# Designing a minibinder against a HEPN domain protein

The target is a HEPN domain-containing protein from Pseudomonadota.

Target sequence: MVSVHDLLTKARRASSSAALLLDDGDINGACNRAYYAMFDAARAALLASGAPVDPNVVRTHNGVIAAFGLHLVKTGRVQPEWGRALNRAQEIRQVADYTGDGVDMELAAWVVEQSRMFIQAIRAGFQIDAPEPADKSPRRPRP

Starting binder sequence: MTPFEEFAKLYAAYVAVAESGKASEEEEDAVYDVLSDFEEENFEEIWLEIVKEEDPEEKKLMEEILNGVRRVRVKHLQKAL

Here is the predicted structure of the unmutated complex.
Amino acid sequence: MVSVHDLLTKARRASSSAALLLDDGDINGACNRAYYAMFDAARAALLASGAPVDPNVVRTHNGVIAAFGLHLVKTGRVQPEWGRALNRAQEIRQVADYTGDGVDMELAAWVVEQSRMFIQAIRAGFQIDAPEPADKSPRRPRP
Amino acid sequence: MTPFEEFAKLYAAYVAVAESGKASEEEEDAVYDVLSDFEEENFEEIWLEIVKEEDPEEKKLMEEILNGVRRVRVKHLQKAL
Repeated sequence: MVSVHDLLTKARRASSSAALLLDDGDINGACNRAYYAMFDAARAALLASGAPVDPNVVRTHNGVIAAFGLHLVKTGRVQPEWGRALNRAQEIRQVADYTGDGVDMELAAWVVEQSRMFIQAIRAGFQIDAPEPADKSPRRPRP
Repeated sequence: MTPFEEFAKLYAAYVAVAESGKASEEEEDAVYDVLSDFEEENFEEIWLEIVKEEDPEEKKLMEEILNGVRRVRVKHLQKAL
């Protein structure tokens, strides 16, 4: 069984690969990796949330996007901008895969940055990889 | 009208404006903005209508509309950047 941490590890690796591909000028590869980074992070969020996801709905990319919107965005667990970003990343990846030169460098750079920010938003919103206190102090009052 | 039917109507309106040869850039962008905003707000319902469609030929046509809108959106996203 794939864990939330395994999915986020995959997501971070894919996002890092997207940035490298972008730097190399591989627009289509960068879009591909950026989308799959966000896809895996979205699956991690759905799993962490405990949402009752219909297995038949999530067999497809659109199904994961719809489940993310329904269970996380519309319930207030995730800001609407991240549901939009996930859907846009899928659209951009589809165009890159099918048209060869339908995506330019600026849009590829945008989706790569979105993948990085998306992962950060999911980590923060679901407290995955919560940091340990640096000095191990007990919780203390604020000034 | 269901969310997919409204979506399809908005796409048809966009195509009519974009392909008229007479619309200003501002007019095309206004119709695009309505289409884009509707899809963003209603994607989950739009997709669920496609999934529930039992006629495979109708389902294919519905997916073609969704994919057409997505290609249009990518072009507009690039223009905005």

All structures and outcomes here are computed predictions, untested by experiment.

## Along binder helices 2 and 3

The starting design is our template, the running best against which each variant is compared. The first edit is tyrosine in place of binder Glu44, which rests against the target's Ala66 and Gly69 and forms a salt bridge with Lys74. Predicted affinity is about the same, so the template stays. Tyrosine only grazes target Ala66 and Leu70, suggesting that the salt bridge is dispensable.

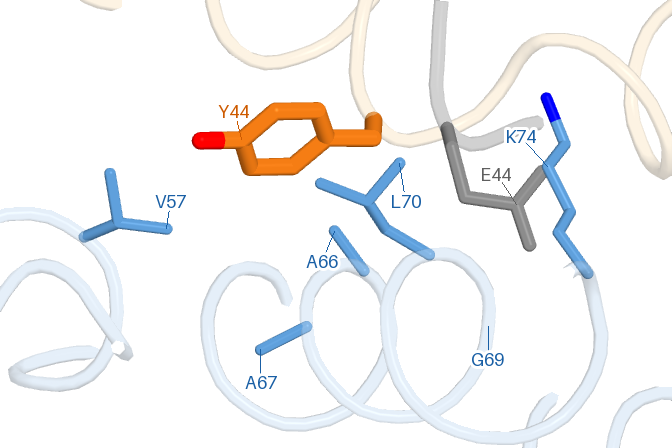
Tyrosine (orange) in place of Glu44 (gray), with target Ala66, Gly69, Leu70 and Lys74 in blue. Dashes in these pictures mark polar contacts in a single prediction; the discussion ignores those that don't recur across predictions.

On helix 3, phenylalanine goes in place of Leu77, which brushes the target's Arg88 and Leu107. The calculation has no clear preference. The ring settles against target Leu107 and Trp110, but this extra packing apparently adds little.

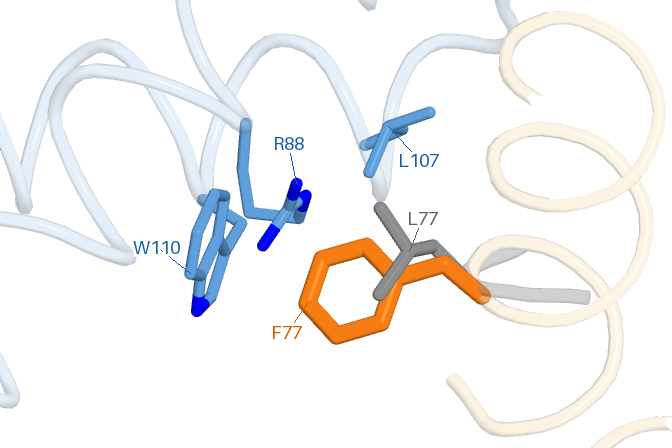
Phenylalanine in place of Leu77, with target Arg88, Leu107 and Trp110.

The next variant has glutamate in place of Val51, a helix 2 residue with no lasting target contact. It is a far better predicted binder and becomes the template. Glu51 hydrogen-bonds to target Thr60 and lies against Thr60 and Asn62, so its longer, polar side chain probably supplies an anchor that valine cannot. Other contacts shift too: binder Glu39 and Trp47 both gain hydrogen bonds to target Asn87.

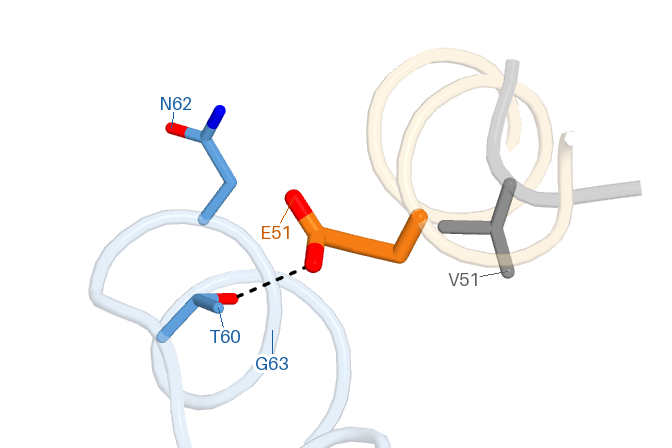
Glutamate in place of Val51, with target Thr60, Asn62 and Gly63.

Now consider glutamate in place of Val74, which sits on the target's Ile92 and Val95. Predicted affinity is far lower. The variant cannot be placed on the target with confidence, so its contacts are unknown. A likely cause is the cost of burying a charge against hydrophobic side chains, near the acidic target Glu91.

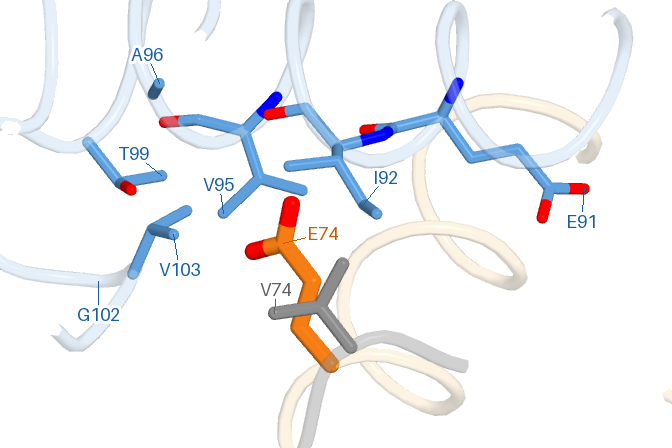
Glutamate in place of Val74, laid onto the template's pose, with target Glu91, Ile92 and Val95.

Proline goes in place of Arg70, which hydrogen-bonds to target Asn62 and Gln94 and leans on Glu91. This is predicted to weaken binding greatly, and no reliable binding arrangement emerges. Proline cannot donate those hydrogen bonds and may also distort helix 3.

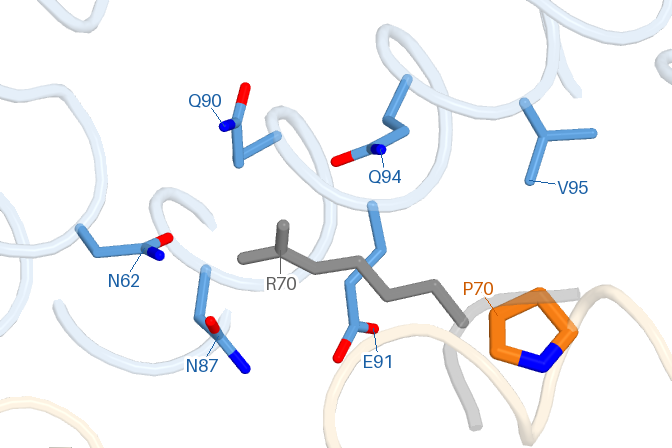
Proline in place of Arg70, laid onto the template's pose, with target Asn62, Glu91 and Gln94.

## Helix 2 and the surface around target Asn87

Aspartate in place of Glu41 shortens a side chain that only skims the target's Lys74. Predicted affinity is essentially unchanged. Aspartate keeps the charge and the faint contact, as might be expected at a peripheral position.

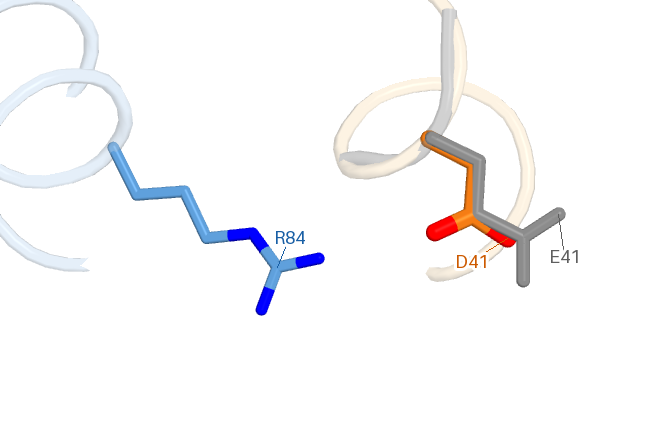
Aspartate in place of Glu41, with target Arg84.

Binder Glu39 hydrogen-bonds to target Asn87 but lies near the like charge of target Glu91. Threonine in place of Glu39 is disfavored by the calculation. Threonine makes no persistent contact, and binder Trp47 loses its hydrogen bond to target Asn87 and its packing against Ile65. These losses may outweigh any relief from repulsion.

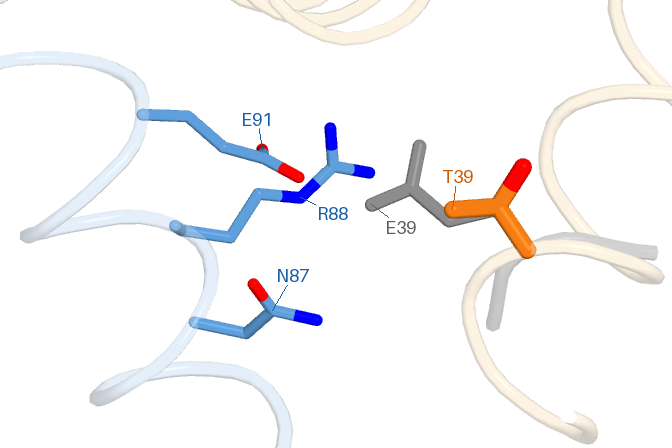
Threonine in place of Glu39, with target Asn87, Arg88 and Glu91.

Tyrosine in place of Glu39 trades the same contacts for an aromatic ring. This variant is a poorer predicted binder. The ring makes only glancing contact with target Asn87 and Glu91, and binder Trp47 again loses its hydrogen bond. In this template, Glu39 may help hold Trp47 in position.

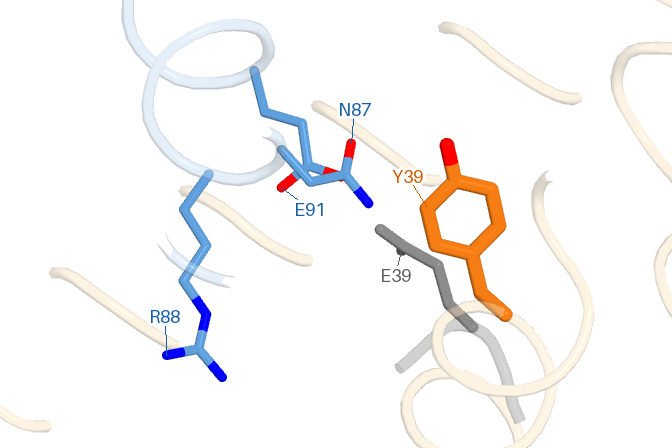
Tyrosine in place of Glu39, with target Asn87, Arg88 and Glu91.

Next comes tyrosine in place of Trp47, which nestles against the target's Asn62, Ile65 and Asn87 and hydrogen-bonds to Asn87. The edit is predicted to strengthen binding and is carried forward. Tyrosine has the same partners and hydrogen bond, so the contacts do not explain the gain. Perhaps the smaller ring fits more easily.

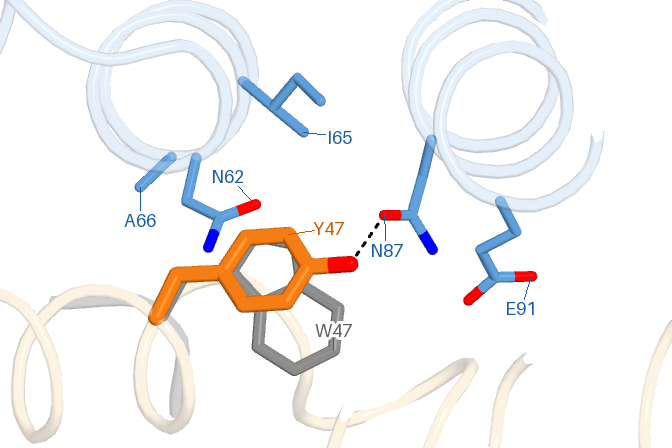
Tyrosine in place of Trp47, with target Asn62, Ile65 and Asn87.

## The middle of the site, from target Asn62 to Val95

With Glu51 and Tyr47 in the template, lysine goes in place of Arg70, which here hydrogen-bonds to target Asn62 and lies along Glu91 and Gln94. Predicted affinity is lower. Lysine keeps the packing but hydrogen-bonds to target Gln90 and Gln94 instead, while binder Asn67 loses its hold on Gln94. Positive charge alone seems insufficient, and arginine's reach and branched hydrogen-bonding tip probably matter.

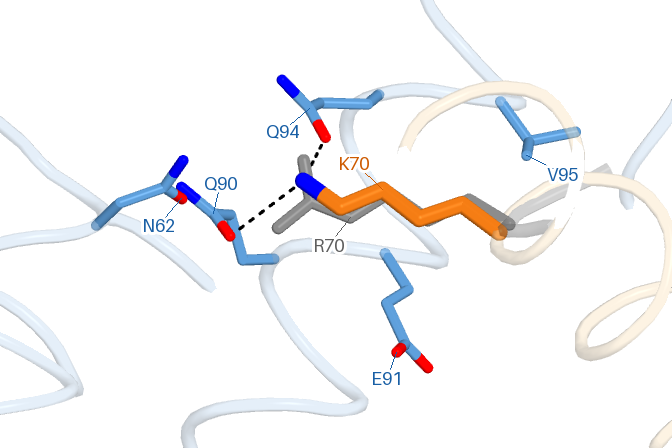
Lysine in place of Arg70, with target Asn62, Gln90, Glu91 and Gln94.

Glutamine in place of Glu63 neutralizes a binder residue with no regular target partner. Predicted binding stays about level, and the edit is not kept. Glutamine gains a hydrogen bond to target Asn62, which may do little more than replace bonds to water.

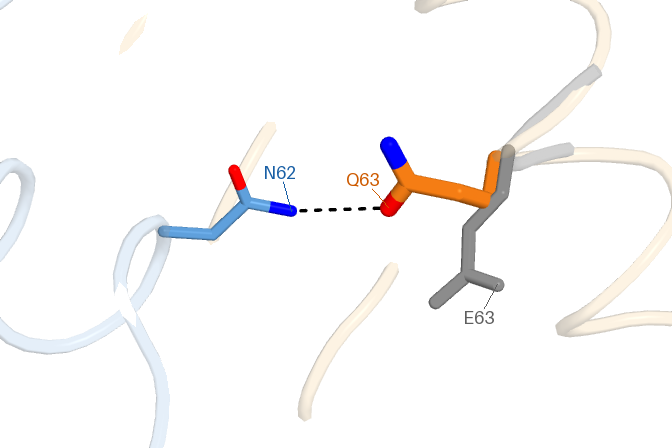
Glutamine in place of Glu63, with target Asn62.

Another variant has phenylalanine in place of Glu39, which now forms a salt bridge with target Arg88 besides bonding to Asn87 and lying near Glu91. The calculation favors it, and it becomes the template. The ring only brushes target Asn87 and Glu91, but binder Glu40 gains packing and a salt bridge with target Arg84, so the benefit may be indirect. Threonine and tyrosine also removed the charge, yet were disfavored. Both were tried alongside binder Trp47, so the difference could lie in the template as well as the side chain.

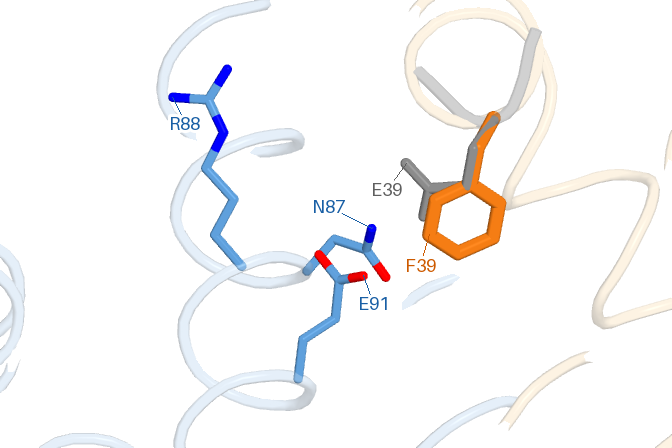
Phenylalanine in place of Glu39, with target Asn87, Arg88 and Glu91.

Serine goes in place of Tyr47, whose ring meets target Asn62, Ile65 and Asn87. The result is a poorer predicted binder. Serine still touches Asn62 and Ile65 but loses both the packing and the hydrogen bond with Asn87, probably because it is too short.

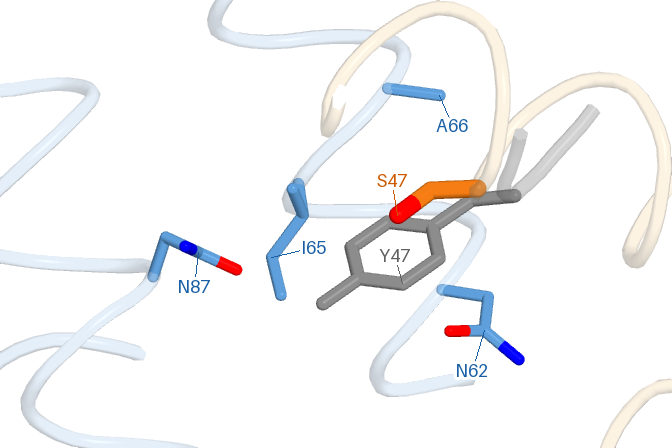
Serine in place of Tyr47, with target Asn62, Ile65 and Asn87.

Proline in place of Val74 changes a residue now resting on the target's Glu91, Ile92 and Val95. The calculation strongly disfavors it. Of those partners only Val95 remains, and binder Gln78 loses its hydrogen bond to the backbone of target Gly102 and its contact with Val103. Proline likely covers the hydrophobic patch less well and disturbs the helix.

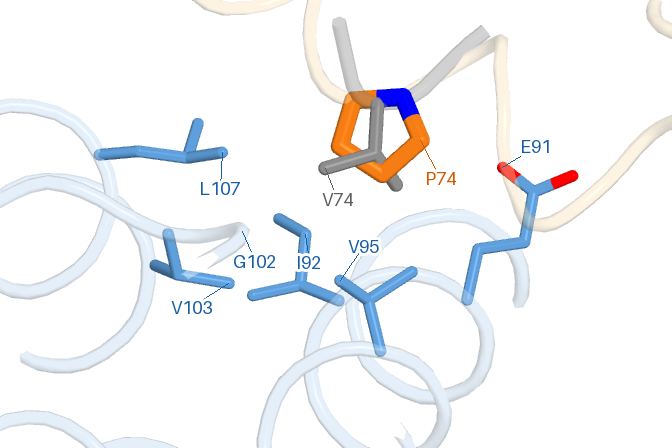
Proline in place of Val74, with target Glu91, Ile92, Val95 and Gly102.

Tryptophan in place of Tyr47 returns the original residue to the site among target Asn62, Ile65 and Asn87, now with binder Phe39 present. Predicted affinity is far lower. Tryptophan keeps Asn62 and Ile65 but neither touches nor bonds to Asn87. This fits the idea that tryptophan needs binder Glu39 to make that bond, whereas tyrosine does not.

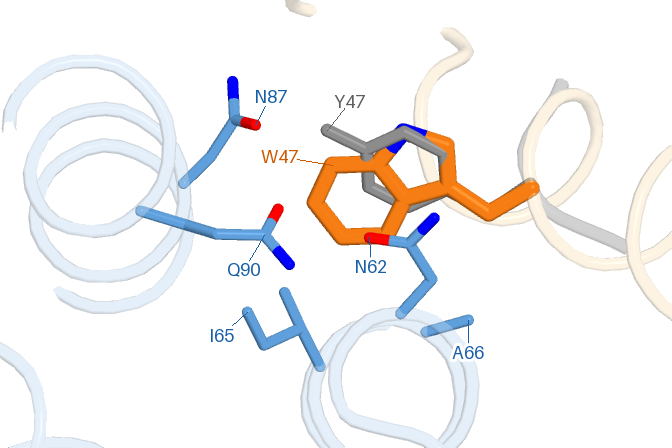
Tryptophan in place of Tyr47, with target Asn62, Ile65 and Asn87.

Binder Leu66 makes only light contact with target Asn62. Tyrosine in place of Leu66 is predicted to weaken binding greatly. The ring merely skims target Asn62 and Asn87, while binder Asn67 loses its hydrogen bond to target Gln94 and binder Arg73 its packing against target Glu91. The added bulk may displace helix 3, though the contacts only partly explain so large an effect.

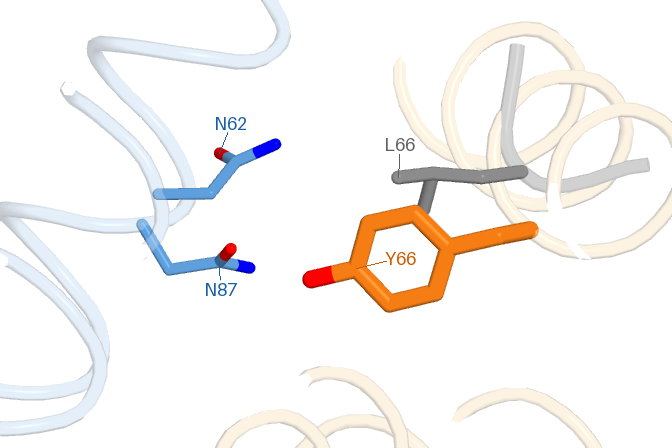
Tyrosine in place of Leu66, with target Asn62 and Asn87.

## The target's charged patches

At the binder's C-terminus, lysine goes in place of Leu81, which lies against target Glu106, Leu107 and Trp110. Predicted affinity hardly moves, and leucine stays. Lysine forms salt bridges with target Asp104 and Glu106 but gives up Trp110, plausibly an even trade.

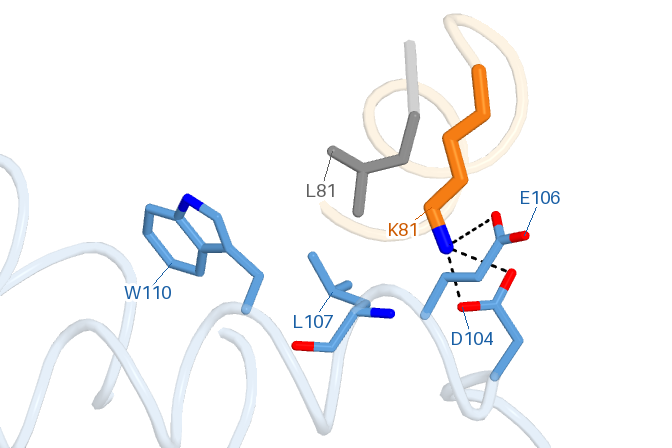
Lysine in place of Leu81, with target Asp104, Glu106, Leu107 and Trp110.

Lysine in place of Glu40 reverses a charge that pairs with the target's Arg84 and Arg88 but also sits near its Glu91. This variant is a far poorer predicted binder. It adopts a different pose, with lysine forming a salt bridge to target Glu91 and a backbone hydrogen bond to Gln94. Repulsion from the two arginines probably drives the move.

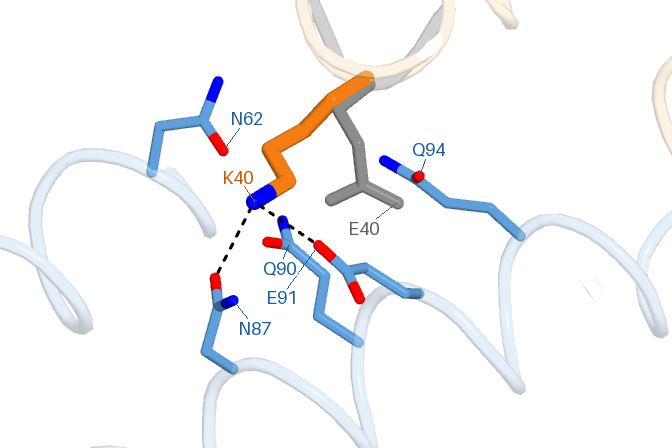
Lysine in place of Glu40, with the template laid onto the new pose beside target Asn87, Glu91 and Gln94.

## The whole interface

The best design has phenylalanine in place of Glu39, tyrosine in place of Trp47 and glutamate in place of Val51. It is a far better predicted binder than the starting design, and its interface is modelled with confidence.

Final sequence: MTPFEEFAKLYAAYVAVAESGKASEEEEDAVYDVLSDFFEENFEEIYLEIEKEEDPEEKKLMEEILNGVRRVRVKHLQKAL

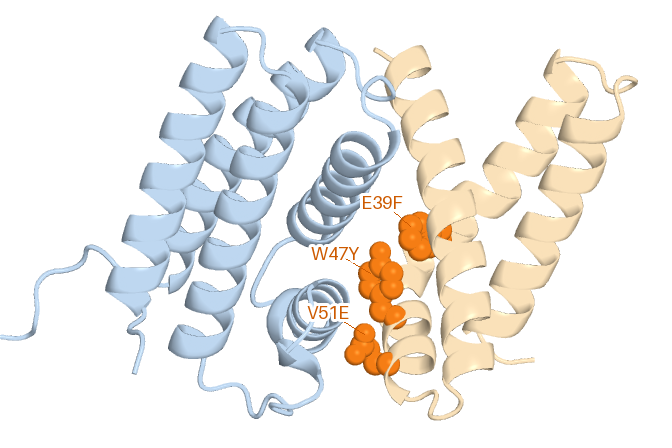
The final complex, with the target pale blue, the binder pale orange and the edited side chains Phe39, Tyr47 and Glu51 as orange spheres.

On binder helix 2, the predictions favor glutamate at 51 to bond with target Thr60, tyrosine at 47 to span target Asn62, Ile65 and Asn87, and an acidic residue at 40 facing target Arg84 and Arg88. Phenylalanine at 39 is favored in the company of Tyr47, while binder Phe43, Glu44 and Leu48 add packing.

On helix 3, they favor arginine at 70 for target Asn62 and Gln94, and a compact hydrophobic valine at 74 for target Ile92 and Val95. Binder Asn67, Arg73 and Gln78 supply further polar contacts, although no variant tests them directly. Binder positions 41, 44, 63, 77 and 81 tolerate the edits tried, without predicted gain.

The predictions argue against proline at binder positions 70 and 74, a negative charge at 74, lysine at 40 or 70, tyrosine at 66 and serine at 47. They also disfavor keeping Trp47 once Glu39 is replaced, so those two positions are best judged together.